# Fitting a nanobody to an acyl carrier protein

The target, an acyl carrier protein from Limisphaerales: MAHMVDTEKIKALLWSAVDELNLQLRRDQRLAKSPEERLTGEGGRLDSLGLINLLVLTEQRIEAEFGCSVMLADDRAMAADTNPFATLGTLTEHIRKTLEQKLS

The starting binder, a nanobody: QVQLQESGGGLVQAGGSLRLSCAASGSDFSNDGMGWYRQAPGKQREFVAISKGDEGFYAGSVKGRFTISRDNAKNTVYLQMNSLEPEDTAVYYCNVFKNGVFYWGQGTQVTVSA

In silico complex, binder last:
Amino acid sequence: MAHMVDTEKIKALLWSAVDELNLQLRRDQRLAKSPEERLTGEGGRLDSLGLINLLVLTEQRIEAEFGCSVMLADDRAMAADTNPFATLGTLTEHIRKTLEQKLS
Amino acid sequence: QVQLQESGGGLVQAGGSLRLSCAASGSDFSNDGMGWYRQAPGKQREFVAISKGDEGFYAGSVKGRFTISRDNAKNTVYLQMNSLEPEDTAVYYCNVFKNGVFYWGQGTQVTVSA
Repeated sequence: MAHMVDTEKIKALLWSAVDELNLQLRRDQRLAKSPEERLTGEGGRLDSLGLINLLVLTEQRIEAEFGCSVMLADDRAMAADTNPFATLGTLTEHIRKTLEQKLS
Repeated sequence: QVQLQESGGGLVQAGGSLRLSCAASGSDFSNDGMGWYRQAPGKQREFVAISKGDEGFYAGSVKGRFTISRDNAKNTVYLQMNSLEPEDTAVYYCNVFKNGVFYWGQGTQVTVSA
């Protein structure tokens, strides 16, 4: 039971946030629901505004599902040389880590 | 070295207004979102608003009451806070996201008395 938080649940919440964001985007700007979809950095599809919007939508879903508030825009996410906001995959892992610290 | 300096906080009665400013230095943020978070005592820091270019987006709790704006020539973002409520009492932090990193200011205290 080292990992209490189900990665598939997190993906479901994030994909739901992506669906809502995509309703606000033009068709050619919409995100694919794939771990490899780039968000920020080289080849990233979101600017800062789009990233924050996605993070807020996701934070709302996390609060609804787990009953706790989280802040995904944490400066600890810059530890090491990996950008946790680079792809939907790296964001999924960032969410998992944040929730595990919050719920432990 | 990126530096963000907030100002404009203070004590105000409920229903009142304040205008916060955040002056940025150490980089050009014209193409980046600059925004505001806040943290009430004993609570986690939460999103308030972000601006990029002519666009902005707000937390639901402040929409209609707060207006974010920016002056790229001064590398400065502003938060106009109207119809303040005691629940708006918090330290307000300026932030910017650039190159995978969130940068934060030191914060400015806003206190709204009943």

The site centered on a target helix carrying S48, L49, L51, I52, L55 and V56, flanked by loops bearing T40, D47, M71 and F85. The binder's three variable loops, CDR1 to CDR3, met this largely nonpolar helix, while its framework covered target M71.

All structures and binding outcomes here are predictions, with no experimental measurements behind them. Numbering runs sequentially along each chain and follows no antibody scheme. In each round, a script made one or more swaps in the parent, the best binder design up to that point.

## The CDR loops around the target helix

Round 1 combined F to T at position 57, G to K at position 100 and V to M at position 101. In CDR2, F57 had rested on target I52, N53 and V56. In CDR3, G100 had grazed target N83 and F85, and V101 target M78. Computed binding fell sharply, and the variant could not be placed reliably on the target. Lost ring packing or the new positive charge may have been responsible.

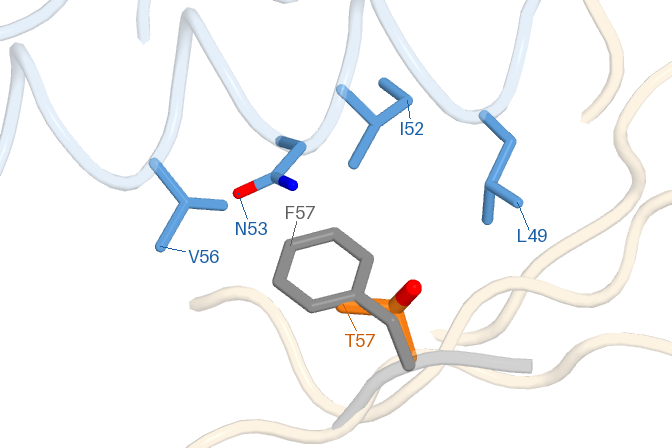
F to T at position 57, overlaid on the parent's pose, with the old side chain gray, the new one orange and target L49, I52, N53 and V56 blue. These views use one predicted model apiece and draw its polar contacts as dashes; some don't hold up in repeat predictions, and the text doesn't count them.

Round 2 changed E to W at position 55, F to S at position 97 and F to E at position 102. E55 of CDR2 had touched target L49. In CDR3, F97 had lain against target T40, L51 and F85, and F102 against target I52, L55, A73 and F85. The predicted effect was strongly negative, with no dependable model of the complex. Polar side chains were probably poor substitutes for rings on so oily a surface.

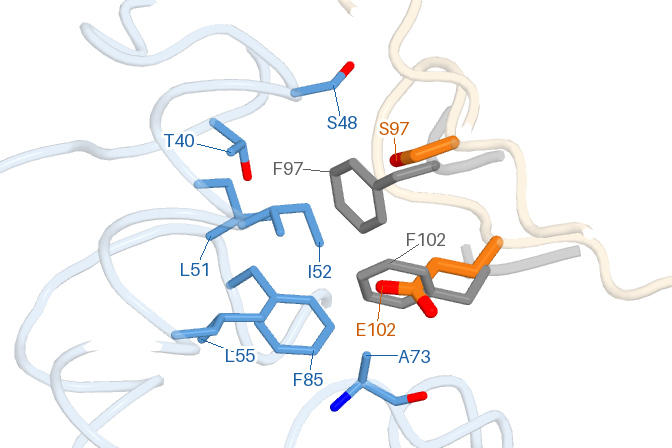
F to E at position 102 and F to S at position 97, overlaid on the parent's pose near target L51, I52, L55 and F85.

Round 3 made two CDR1 swaps, D to S at position 32 and G to R at position 33, plus V to R at position 101. D32 had brushed target S48, G33 had formed a backbone hydrogen bond to it, and V101 had skimmed target M78. The variant was expected to be a much weaker binder, and its placement was uncertain. Arginine may have crowded the close approach that glycine allowed.

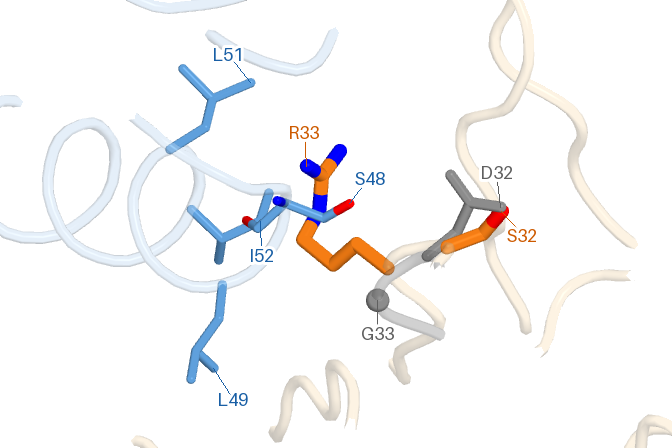
G to R at position 33 and D to S at position 32, overlaid on the parent's pose near target S48 and L49.

Round 4 tried I to L at position 50, a CDR2 residue seated against target S48, L49 and I52. This was expected to hurt badly, and no clear binding mode emerged. Because the two side chains are equal in size and similarly nonpolar, the result suggested that the fit depended on isoleucine's branching close to the backbone.

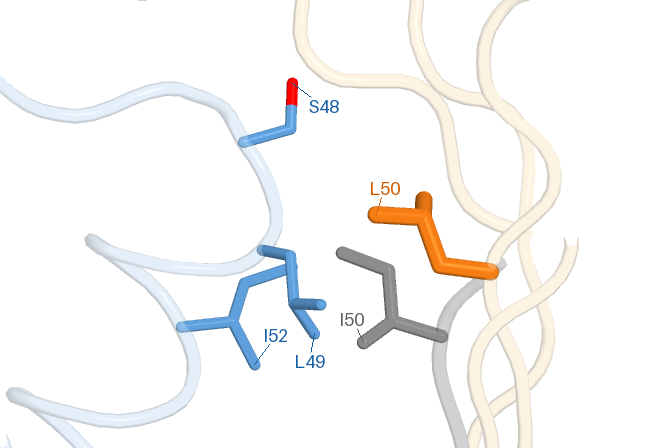
I to L at position 50, beside target S48, L49 and I52.

Round 5 joined I to L at position 50 with F to L at positions 57 and 102. All three old residues had contacted the target helix, including I52. Computed binding went far down, leaving no trustworthy geometry. The swap at position 50 had done that alone, so little could be learned about the other two.

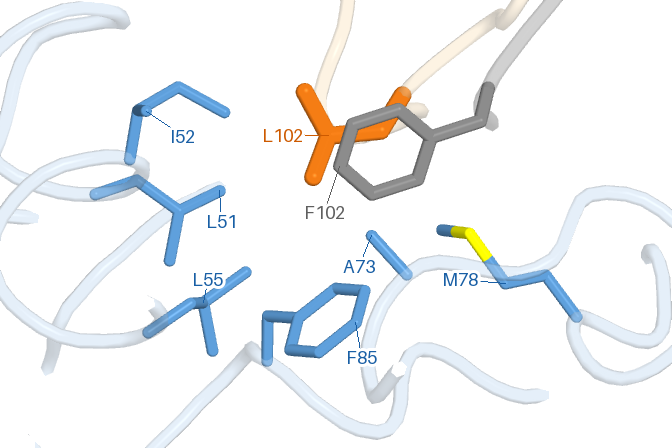
F to L at position 102, among target L51, I52, L55, A73 and F85.

## CDR3 and its surroundings

Round 6 changed F to D at position 97, replacing the ring that met target T40, L51 and F85. The predicted effect was large and negative, and the binder found no convincing position. Burying a carboxylate beside leucine and phenylalanine would probably cost it its water with little in return.

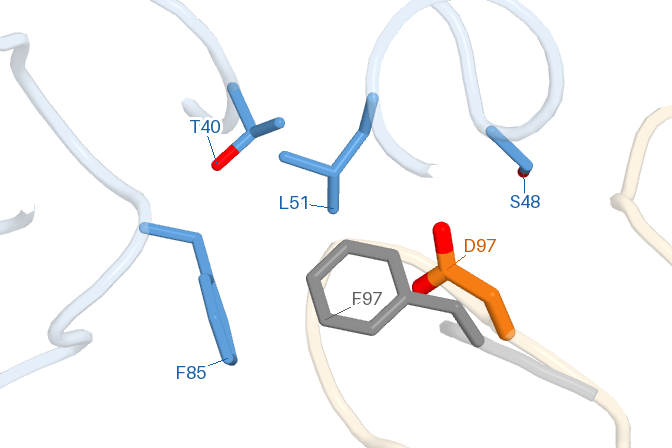
F to D at position 97, overlaid on the parent's pose near target T40, L51 and F85.

Round 7 brought together D to G at position 32, F to Y at position 97 and G to D at position 100. F97 had pressed on target T40, L51 and F85, whereas D32 had only grazed target S48, and G100 target N83 and F85. A far weaker binder was predicted. With no reliable structure, the loss could not be traced to any one swap.

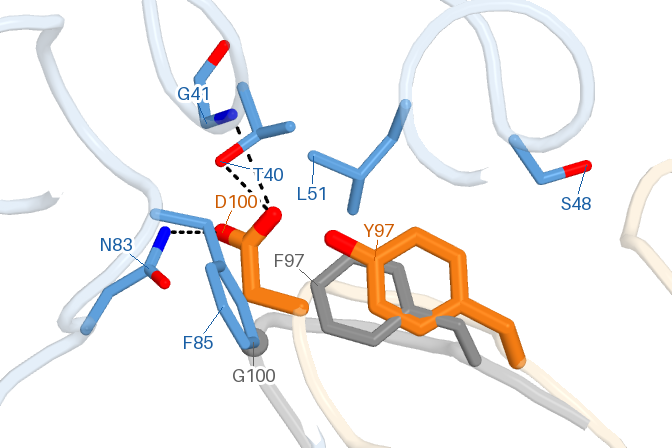
F to Y at position 97 and G to D at position 100, near target T40, G41, L51, N83 and F85.

Round 8 isolated G to D at position 100, where glycine had scarcely reached target N83 and F85. Computed binding went up, and this variant became the parent. D100 hydrogen-bonded to the backbone of target G41 and leaned on target N83, probably adding a polar anchor at the rim of the site. The loss in round 7 therefore seemed to involve its companion swaps.

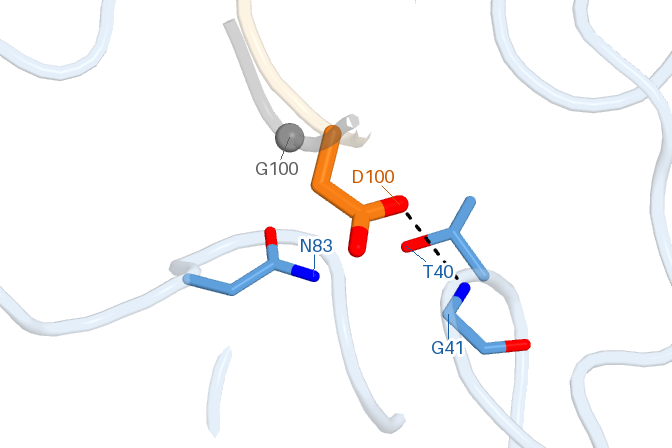
G to D at position 100, beside target T40, G41 and N83.

Round 9 changed F to M at position 102, whose ring sat among target L51, I52, L55, A73 and F85 in the new parent. The swap was expected to hurt greatly, and the complex could not be modelled with confidence. Methionine is nonpolar, but its flexible chain may have filled this space less well than a broad, rigid ring.

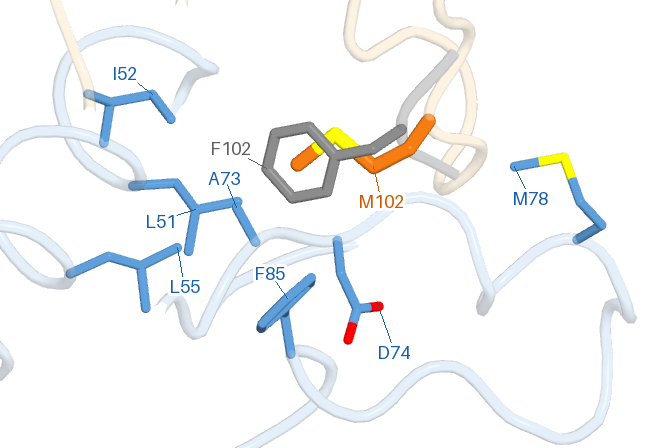
F to M at position 102, among target L51, I52, L55, A73 and F85.

Round 10 changed D to E at position 100, lengthening the acid that contacted target G41 and N83. Computed binding was essentially unchanged, so the parent kept D100. Glutamate preserved the hydrogen bond to the target G41 backbone and lay against both G41 and N83. The rim apparently had room for either length.

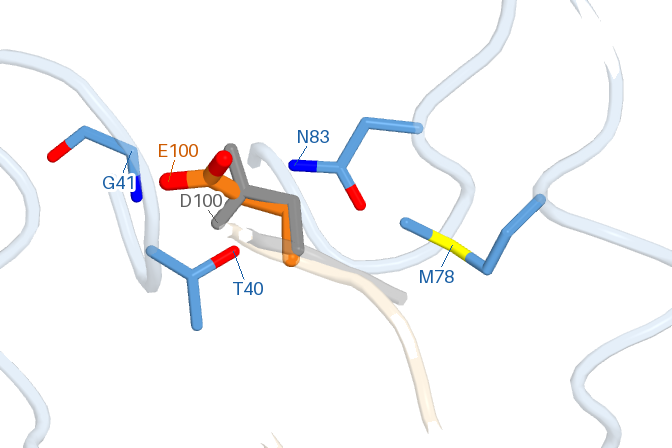
D to E at position 100, beside target T40, G41 and N83.

## CDR2 and CDR3 along the helix

Round 11 combined G to A at position 56, F to I at position 57 and F to Y at position 102. G56 had brushed target L49, F57 had covered target N53 and V56, and F102 had occupied the patch around target L55 and F85. The variant was expected to be a much weaker binder and had no well-defined placement. A buried tyrosine hydroxyl was one possible cause, though the CDR2 swaps could also have contributed.

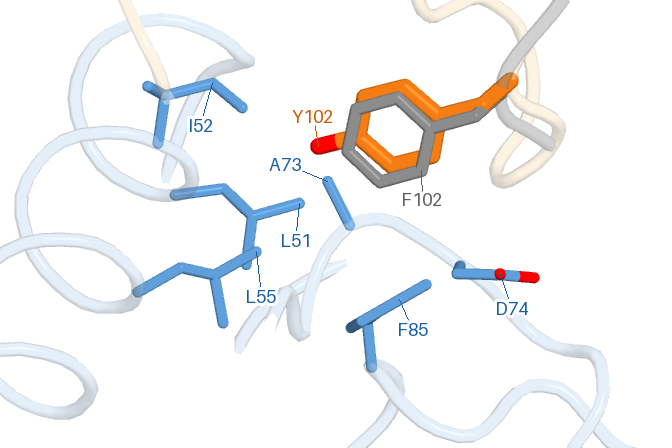
F to Y at position 102, overlaid on the parent's pose near target L51, L55, A73 and F85.

Round 12 introduced I to Y at position 50, E to Y at position 55 and F to Y at position 102. I50 had touched target L49 and I52, E55 had lain on target L49 near the like-charged D47, and F102 had filled its nonpolar patch. Computed binding dropped steeply, with no credible arrangement of the chains. Tyrosine may have been too bulky at position 50, where even leucine had seemed a poor fit.

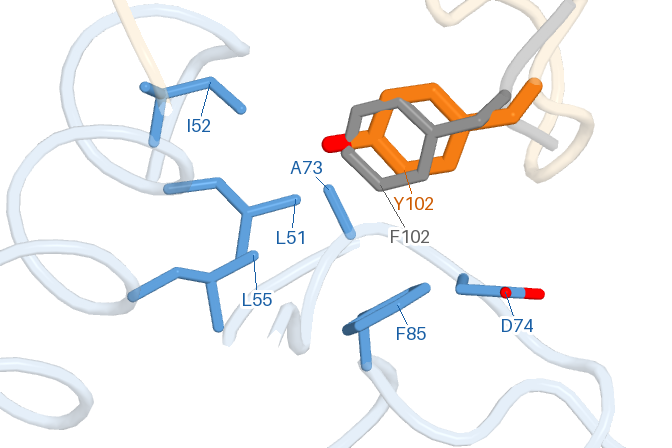
F to Y at position 102, overlaid on the parent's pose beside target I52, L55, A73 and F85.

Round 13 tested F to Y at position 97 alone, where the ring contacted target T40, S48, L51 and F85. The predicted effect was strongly negative. Y97 kept the other contacts but lost target F85. In the framework, binder Y37 lost target A73 and binder Q44 lost target V70, suggesting that making room for the hydroxyl shifted the whole binder.

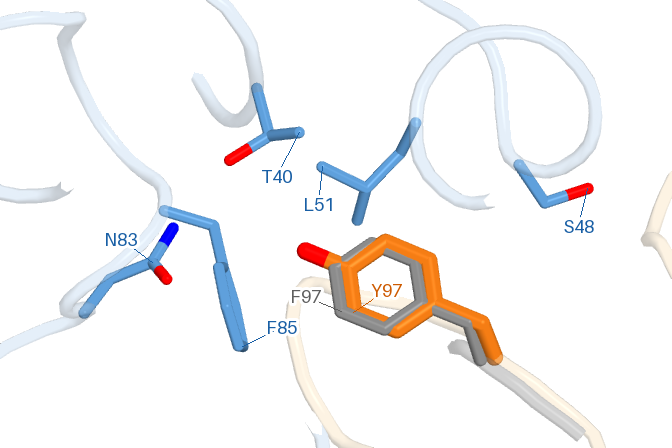
F to Y at position 97, among target T40, S48, L51 and F85.

Round 14 altered CDR2 with K to E at position 52, E to D at position 55 and F to L at position 57. K52 had formed a salt bridge with target D47, E55 had sat near that acid and on target L49, and F57 had covered target N53 and V56. The variant was expected to be a stronger binder and became the parent.

Although close to the negative charge of target D47, E52 hydrogen-bonded to the backbone of target S48 and L49. These residues begin the helix, where free backbone NH groups often welcome a carboxylate, and that may have outweighed the lost salt bridge. D55 only grazed target L49, L57 rested on target L49 and N53, and binder I50 regained contact with target S48. No swap was tested separately, so the credit belonged to the set.

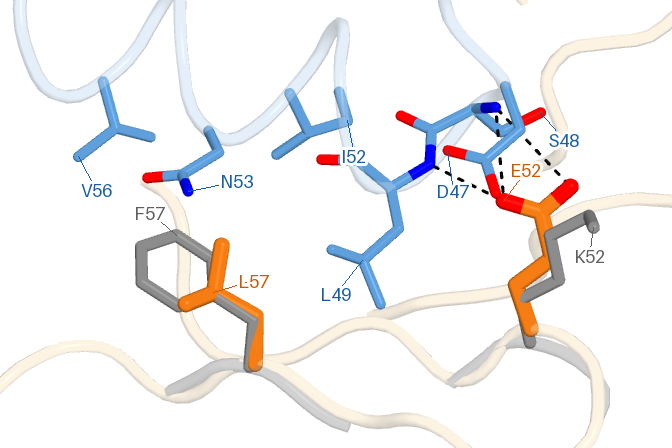
K to E at position 52 and F to L at position 57, near target D47, S48, L49 and N53.

## The side chains of CDR3

Round 15 changed V to L at position 101, which lightly touched target R76 and A77. The predicted effect was about neutral, and V101 stayed. Leucine made no consistent contact with the target, so this side chain probably contributed little to the interface.

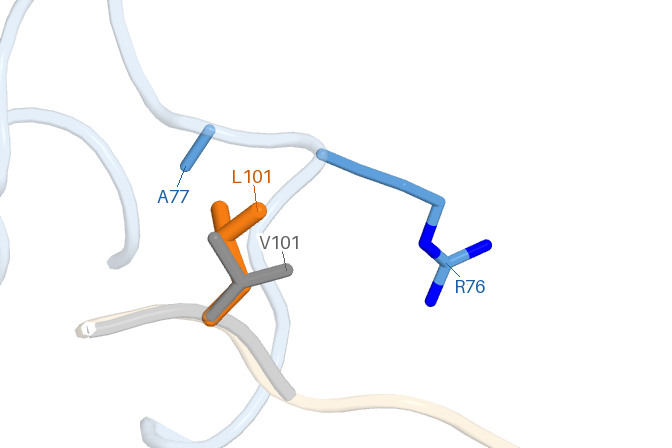
V to L at position 101, near target R76 and A77.

Round 16 made the swap F to A at position 102, amid target L51, I52, L55, A73 and F85. Computed binding went down heavily, and no reliable complex was obtained. A methyl group presumably left most of the ring's space empty. Together with the methionine result, this pointed to a need for both bulk and shape.

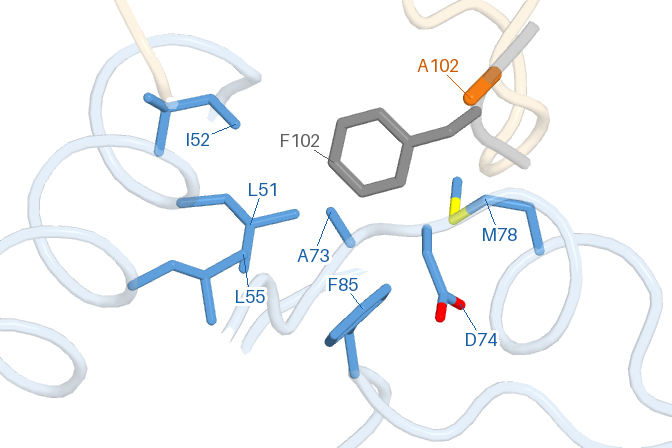
F to A at position 102, among target L51, I52, L55, A73 and F85.

Round 17 tried F to L at position 97. F97 had contacted target T40, S48, L51 and F85, with a backbone hydrogen bond to S48. The swap was expected to hurt severely. L97 touched only target S48 and I52, without the hydrogen bond. Binder E52 gained target L49 as binder L57 lost it, binder D100 traded packing against target N83 for T40, and binder Y37 lost target A73. Leucine seemed unable to span the surface that the ring had covered.

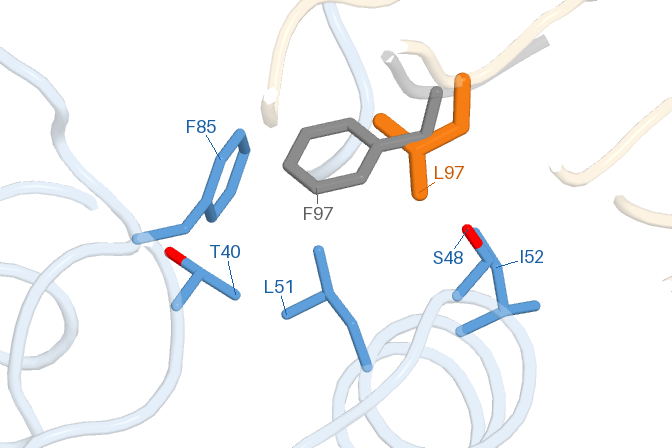
F to L at position 97, among target T40, S48, L51, I52 and F85.

## CDR1 and CDR2 at the start of the helix

Round 18 combined G to P at position 33, E to H at position 52 and G to A at position 56. G33 had hydrogen-bonded to target S48, E52 had bonded to the backbone of target S48 and L49, and G56 had skimmed target L49. A much weaker binder was predicted, with no settled orientation. Proline lacks a backbone NH and histidine lacks a carboxylate, so either might have disrupted these hydrogen bonds.

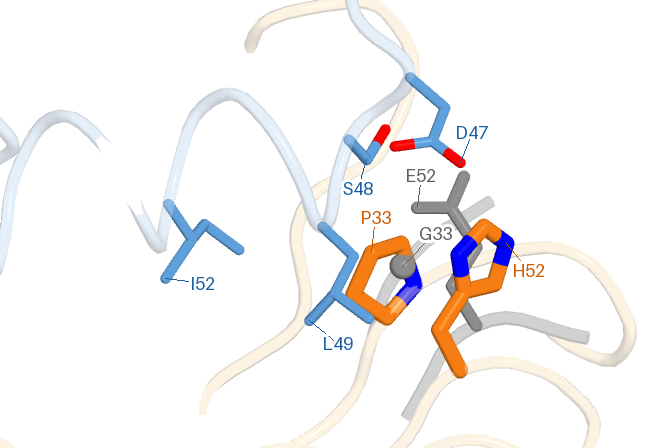
E to H at position 52 and G to P at position 33, near target D47, S48 and L49.

## The whole interface

The best design came from round 14 and was expected to be a far stronger binder than the start. It carried G to D at position 100 from round 8, along with K to E at position 52, E to D at position 55 and F to L at position 57.

Its sequence: QVQLQESGGGLVQAGGSLRLSCAASGSDFSNDGMGWYRQAPGKQREFVAISEGDDGLYAGSVKGRFTISRDNAKNTVYLQMNSLEPEDTAVYYCNVFKNDVFYWGQGTQVTVSA

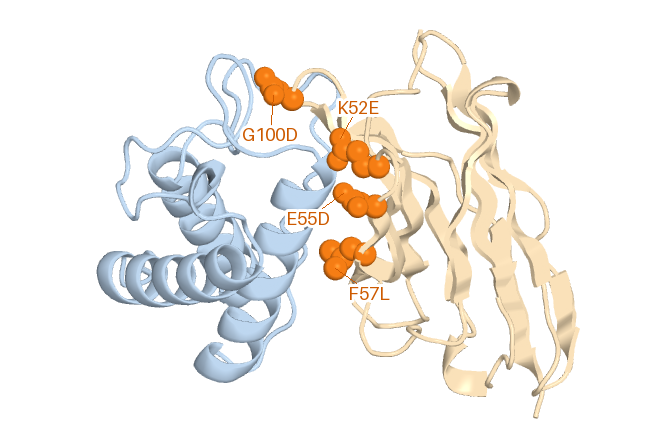
The final complex, with the target pale blue, the binder pale orange and side chains that differ from the start as orange spheres.

The predictions favored a closely fitted nonpolar core: binder F97 and F102 against target L51 and F85, and binder I50 against target L49 and I52. Every lone swap at these positions was predicted to hurt greatly, even conservative ones. Binder framework residues Y37, Q44, R45 and W104 covered target M71, and binder F47 met the helix, but none was varied.

Around that core, the predictions favored acids that could reach the target's backbone: D or E at position 100 for target G41, and E52, accompanied by D55 and L57, for target S48 and L49. Position 101 accepted valine or leucine. Keeping binder G33 looked prudent, although it was only replaced alongside other swaps. Above all, the predictions argued against reshaping I50, shrinking either ring at positions 97 and 102, or bringing charges or hydroxyls into that core.